# Minibinder variants against a bacterial DUF5666 domain-containing protein

Target sequence: MKRILMTGFLFAGVSLAATWSGTLVDVMCKAKDLASHTAKCGVACAKSGFGVVLADGKFVKFDESGNAKALAALKSTAKEKDLKVKVTGELDGETVKVTSIELQ

Starting binder sequence: SRRRLRRAMREIEDMIENQNNVPLHDFIFDTMELINEVPDDIKEKIFEEFLRELAKADTLGEYKDVLREFIRKALQ

In silico complex, binder last:
Amino acid sequence: MKRILMTGFLFAGVSLAATWSGTLVDVMCKAKDLASHTAKCGVACAKSGFGVVLADGKFVKFDESGNAKALAALKSTAKEKDLKVKVTGELDGETVKVTSIELQ
Amino acid sequence: SRRRLRRAMREIEDMIENQNNVPLHDFIFDTMELINEVPDDIKEKIFEEFLRELAKADTLGEYKDVLREFIRKALQ
Repeated sequence: MKRILMTGFLFAGVSLAATWSGTLVDVMCKAKDLASHTAKCGVACAKSGFGVVLADGKFVKFDESGNAKALAALKSTAKEKDLKVKVTGELDGETVKVTSIELQ
Repeated sequence: SRRRLRRAMREIEDMIENQNNVPLHDFIFDTMELINEVPDDIKEKIFEEFLRELAKADTLGEYKDVLREFIRKALQ
């Protein structure tokens, strides 16, 4: 008796959740001096928005929900420097629609 | 209140004139702290316009130039 295994891949062709890893920065300070960037600077400049600087130096900006999540994370963390994050969400153009932000 | 706006702008003007050899990142932090003391209802639309322009500045001199224009508009 032979079992025929049919494996089908169904892609929902809309959007897929992805993960970005890098350094959390605000838009005001993003590339000016990444090594000097601090949680206090991020909170002070929060109205400019936030994003993540990837290992290759590229910047990925968050949506409004992601900006709020980033600010809350910065206000709750004890880390002042080396703000490494893992961001989960969906890329919409040049902006990530953020589902979660995890400080590492 | 407009009194808080005027005070913050005067303090920033003093920093612009007197702090010439400070790291840009420190100058941004100190000036943004003063701007954040101003109530949002007073600065709302003008502030967002100039945030985008301030973010484009790459040197202390460029940041100061944009900030001077912001102060001028805010005090009108």

The site on the DUF5666 domain-containing protein ran from V27 to S48, mixing helical residues with loop residues such as K32. The 76-residue starting binder met it with helix 2, helix 3 and the loop that followed. All structures and outcomes here were computed, and none was confirmed by experiment.

Each design was made from, and compared with, the working design: the best so far, initially the starting binder.

## H25Y and I28M

In binder helix 2, H25 lay against target C29, S36 and C41, and I28 against target M28 and K32. On this prediction, H25Y with I28M would weaken binding, so neither was kept. The design had no reliable bound pose, and the two effects could not be separated.

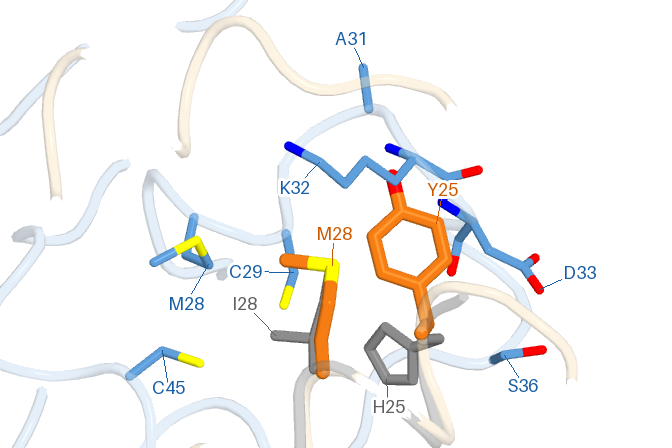
H25Y and I28M on the earlier pose, with old side chains gray, new ones orange, and target residues including M28, C29 and K32 blue. The close-ups each come from a single predicted structure, whose polar contacts are dashed; the text follows the consensus of the predictions, so the two can differ.

## N36K and L51F

Binder N36, in helix 2, hydrogen-bonded to the backbone of target A44, while L51, in helix 3, touched target K47. The short version for this pair: likely worse binding. Its placement was uncertain, but lysine may have been a poor substitute for asparagine's short, neutral amide.

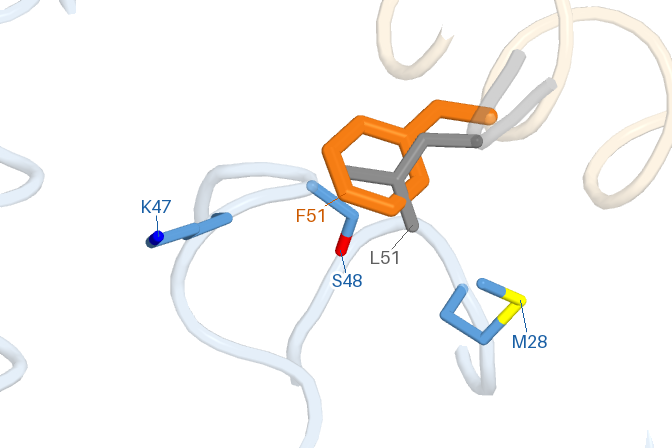
L51F overlaid on the earlier pose, with target M28, K47 and S48.

## D58L

D58, in the binder loop after helix 3, had no consistent target contact. Replacing it with leucine lowered predicted affinity, and the working design stood. No dependable pose emerged, so contacts did not explain the loss.

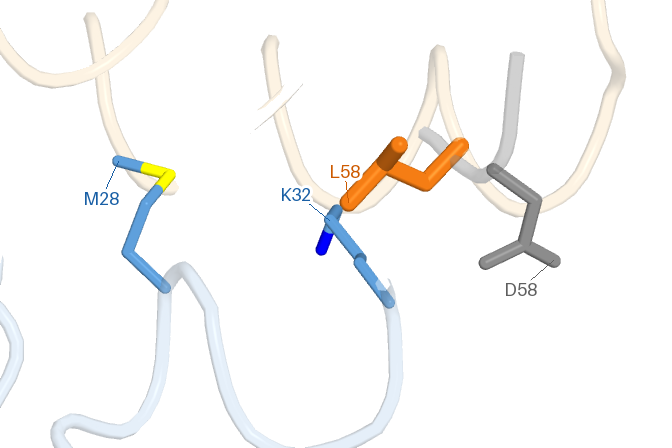
D58L overlaid on the earlier pose, with target M28 and K32.

## H25Q and I28D

These mutations replaced the binder histidine beside target C29, S36 and C41 and the isoleucine beside target M28 and K32. The computed verdict was detrimental. The pose was unresolved, though putting aspartate's charge in a nonpolar packing position may have been costly.

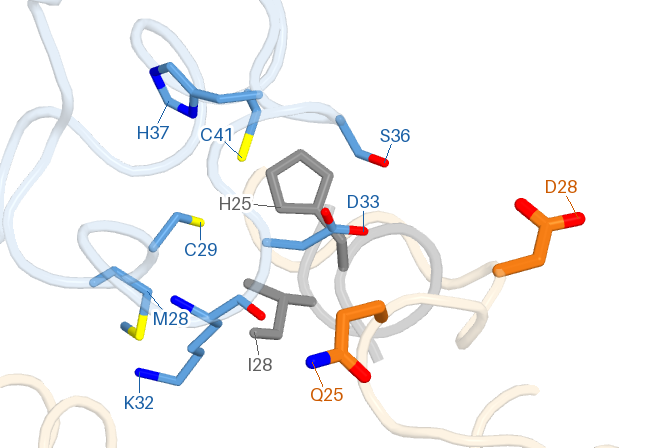
H25Q and I28D on the earlier pose, with target M28, C29, K32, S36 and C41.

## D40G and A55F

In binder helix 3, D40 formed a salt bridge with target K47, while A55 touched target M28 and made a backbone hydrogen bond to target K32. With both mutations installed, the design was expected to be an inferior binder. It could not be placed reliably. Glycine removed a charge and tends to loosen helices, and phenylalanine may have crowded the target.

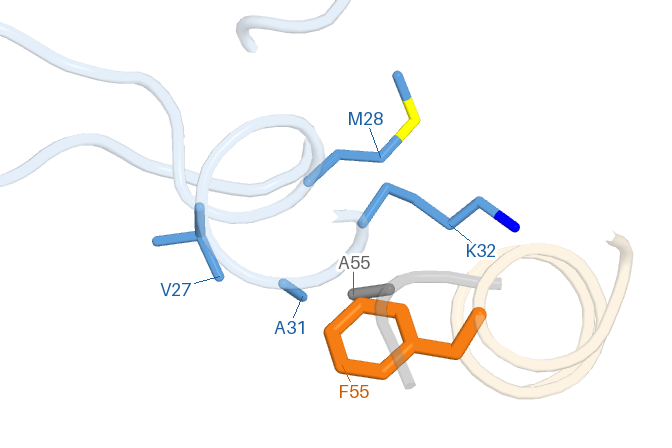
A55F with target V27, M28, A31 and K32.

## D40E and L54S

Binder D40 paired with target K47, and L54, further along helix 3, rested on target M28. On this prediction, D40E with L54S would strengthen binding, and the pair entered the working design.

S54 still touched target M28 and gained a backbone hydrogen bond to target K32, while E40 had no persistent partner. The helix end may have settled better against the target loop, though neither mutation was tested alone.

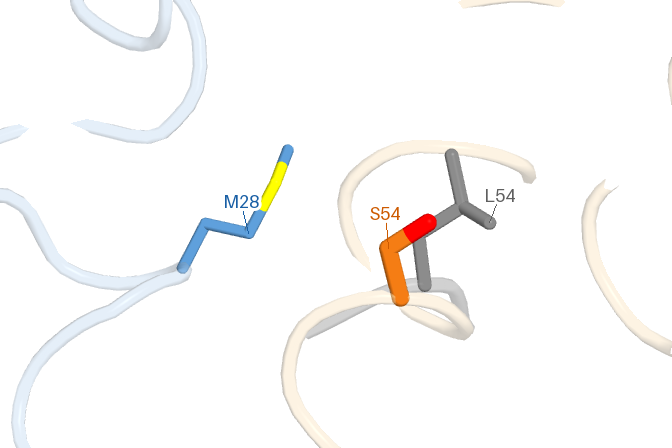
L54S with target M28.

## I28L and A57E

Binder I28 now leaned on target K32, to which the binder's loop residue A57 made a backbone hydrogen bond. In short, I28L with A57E likely meant far worse binding. No trustworthy pose showed whether the altered branching or the added charge and bulk mattered more.

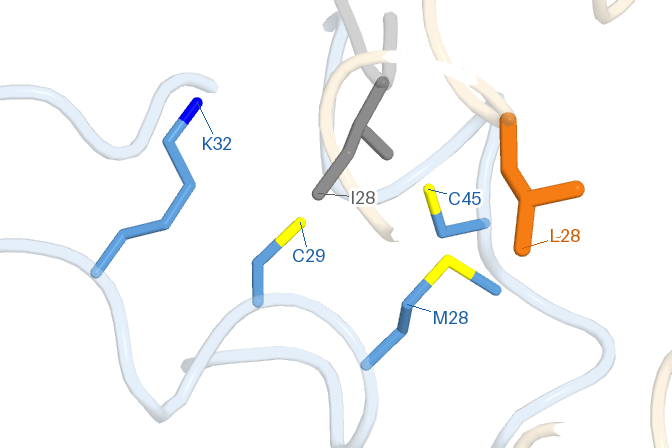
I28L with target M28, C29, K32 and C45.

## I28V and N36D

Binder I28 contacted target K32, and N36 hydrogen-bonded to the backbone of target A44. Together these mutations sharply lowered predicted affinity, leaving the pose uncertain. Both looked conservative, but valine offers less packing surface, and aspartate cannot donate a side-chain hydrogen bond as asparagine can. Either could have contributed.

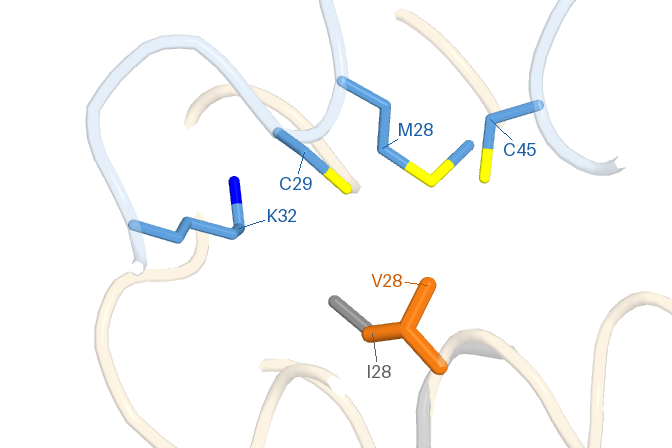
I28V on the earlier pose, with target M28, C29, K32 and C45.

## I28M and F29A

In binder helix 2, I28 touched target K32, and F29 covered target K40, C41 and A44. The modelled verdict on the pair was detrimental. No clear pose formed; a more flexible side chain beside a much smaller one may have loosened the packing.

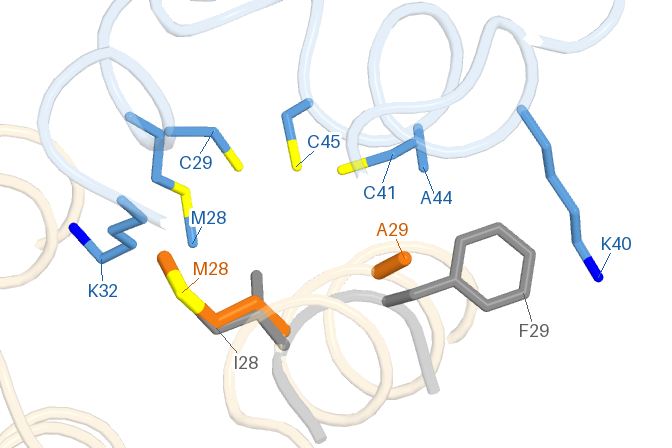
I28M and F29A with target residues including K32, K40, C41 and A44.

## H25W and S54E

Binder H25 sat against target C29, D33 and C41, while S54 touched target M28 and made a backbone hydrogen bond to target K32. With H25W and S54E installed, the design was predicted to be a far inferior binder. Its contacts could not be assigned, but tryptophan's bulk and a charge beside the target methionine were both plausible causes.

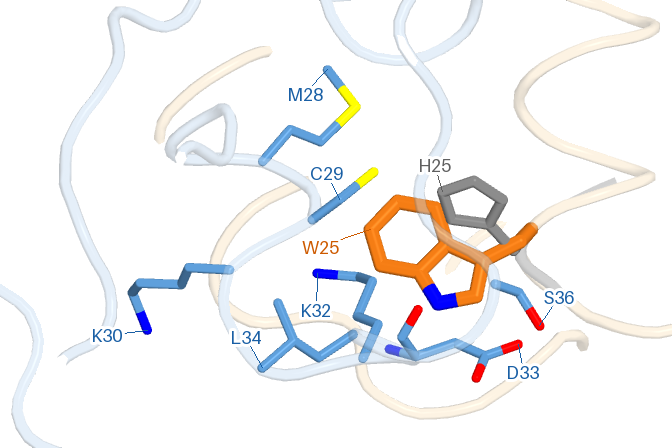
H25W on the earlier pose, with target residues including C29, D33 and S36.

## E33L and A55W

Binder E33, in helix 2, only grazed target A44, and A55 made a backbone hydrogen bond to target K32. On this prediction, the pair would make binding much weaker. The pose was unreliable, although tryptophan may have kept the end of helix 3 from approaching the target.

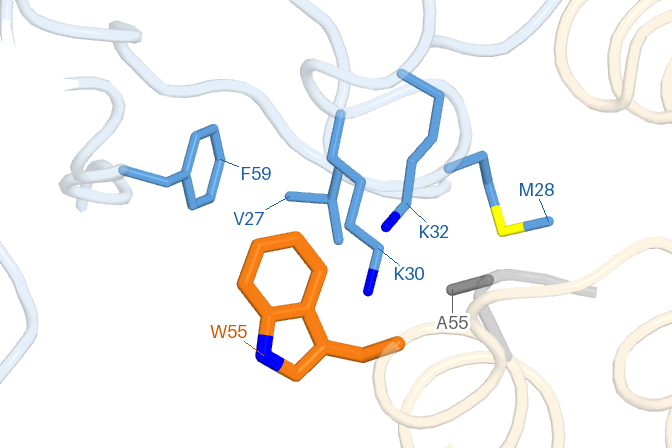
A55W with target V27, M28, K30, K32 and F59.

## A55D

This mutation changed only binder A55, with its backbone hydrogen bond to target K32. The short version for A55D: likely much worse binding. No convincing pose remained. The position probably lay too close to the target for a larger, charged group that needs water around it.

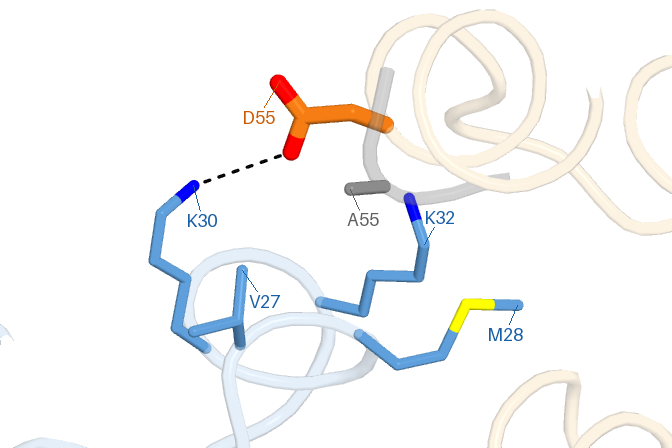
A55D with target V27, M28, K30 and K32.

## D58L on the D40E and L54S background

Binder D58 still lacked a steady target partner. Here D58L greatly raised predicted affinity, and it joined the working design.

L58 packed against target A31, plausibly a good nonpolar match. Binder E40 gained a salt bridge with target K47, while H25 lost contact with target C41 and A55 lost its backbone bond to target K32. Since D58L had been unfavorable in the starting binder, its benefit apparently depended on D40E, L54S or both.

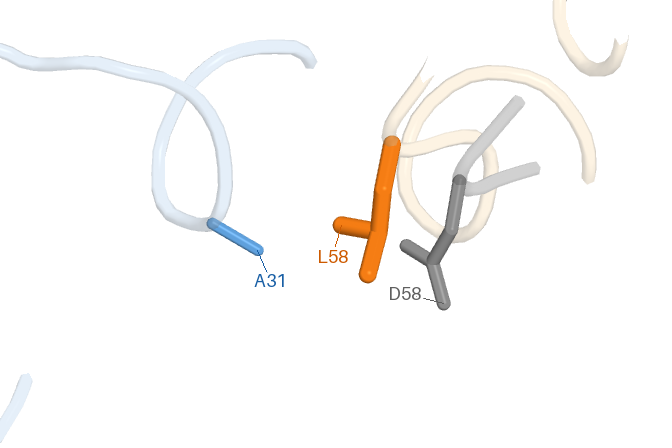
D58L with target A31.

## F29A and S54A

Binder F29 lay on target K40 and A44, and S54 met target M28 and K32. The computed verdict was beneficial, and both mutations were carried forward.

A29 touched target K40 and C41, while A54 preserved the serine's packing and backbone bond. Binder H25 and I28 gained contact with target C41, D30 formed a salt bridge with target K40, and L51 left target K47. Removing the ring may have let helix 2 sit closer. However, F29A was never tested alone and had fared worse alongside I28M in an earlier background.

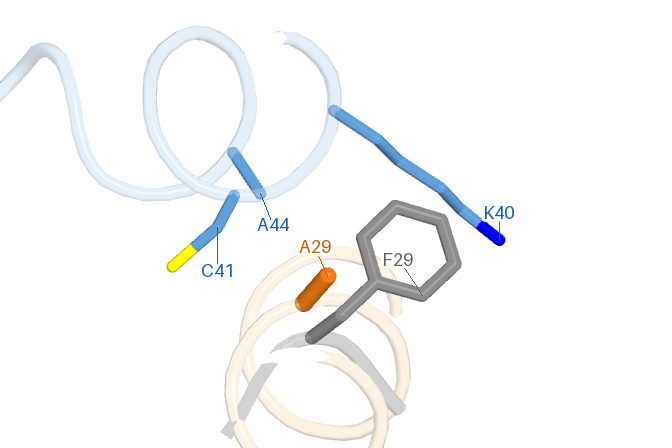
F29A with target K40, C41 and A44.

## A55V and A57G

Binder A55 and A57 now both made backbone hydrogen bonds to target K32, and A55 also touched target M28. With A55V and A57G installed, the design was expected to be a much poorer binder. It found no reliable pose. Branched valine may have fitted badly in the helix, or glycine may have made the loop too mobile.

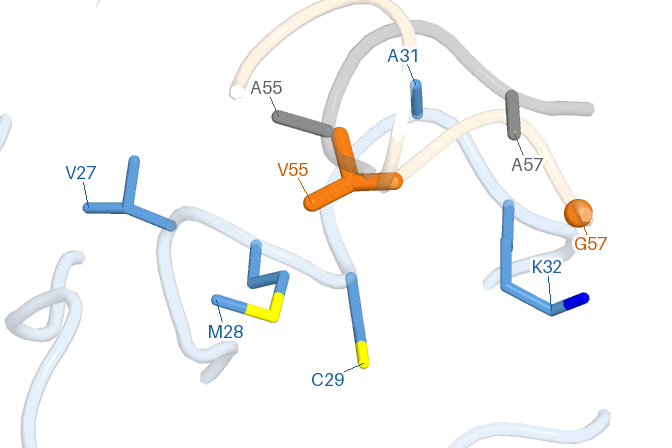
A55V and A57G with target V27, M28, C29, A31 and K32.

## E40D and A54F

Binder E40 paired with target K47, while A54 touched target M28 and made a backbone bond to target K32. On this prediction, the pair would leave binding about the same, so it was not kept.

F54 retained both contacts, suggesting room for a large side chain. D40 had no steady partner, but binder N36 gained a hydrogen bond and E44 a salt bridge to target K47, and F47 reached target M28. These gains may have offset the lost pairing.

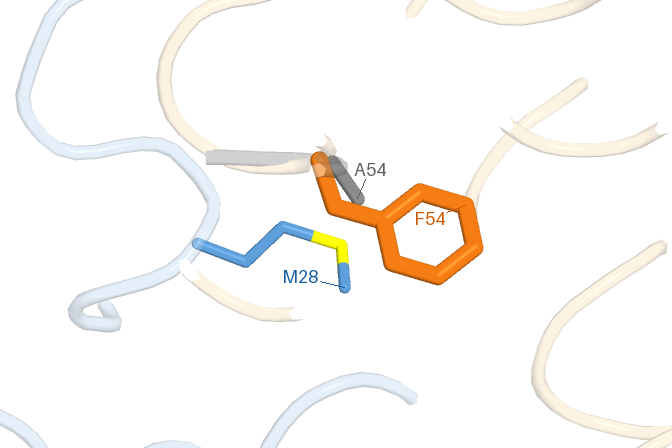
A54F with target M28.

## L24D

L24, in binder helix 2, rested against target K32. L24D sharply lowered predicted affinity and gave no dependable pose. Although aspartate can pair with lysine, this position probably needed nonpolar packing against the lysine's carbon chain.

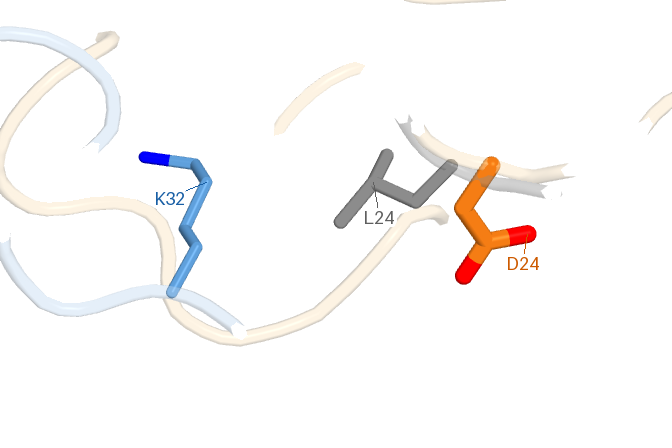
L24D with target K32.

## Final design: F29A, D40E, L54A and D58L

The best design carried these mutations and was predicted to bind far better than the starting binder, with a confidently modelled interface.

Final sequence: SRRRLRRAMREIEDMIENQNNVPLHDFIADTMELINEVPEDIKEKIFEEFLREAAKALTLGEYKDVLREFIRKALQ

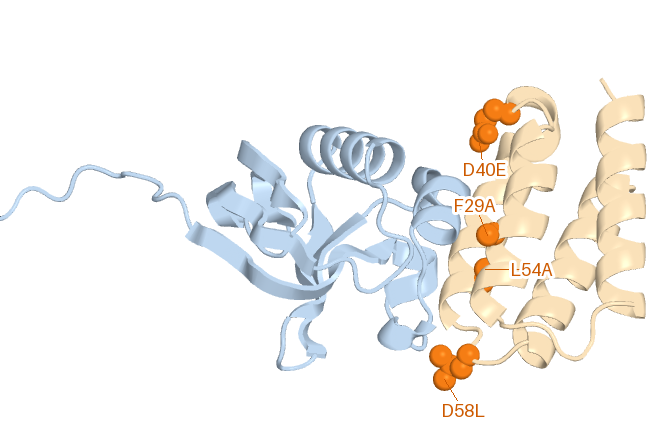
The final complex, with the target pale blue, the binder pale orange, and side chains differing from the start as orange spheres.

## What the target wanted from a binder

The predictions favored surrounding target K32, with nonpolar packing from binder L24 and I28 and backbone hydrogen bonds from binder positions 54, 55 and 57. Alanine was favored at 55 and 57, whereas 54 accommodated serine, alanine or phenylalanine. Binder L58 added a nonpolar contact with target A31, but helped only in the background carrying D40E and L54S.

Along helix 2, the favored arrangement put binder H25 and a small A29 against target C41, M32 against target M28, A44 and C45, and the N36 amide at the backbone of target A44. In helix 3, nonpolar F47 and L51 met target K47 and S48. Acidic binder residues D30 and E40 paired with target K40 and K47, though the latter also accepted other partners.

The predictions argued most directly against aspartate at binder positions 24 and 55. Every other replacement of A55 also fared worse, as did every design that altered H25, I28, N36 or A57, but those mutations came in pairs, so their individual costs remained uncertain.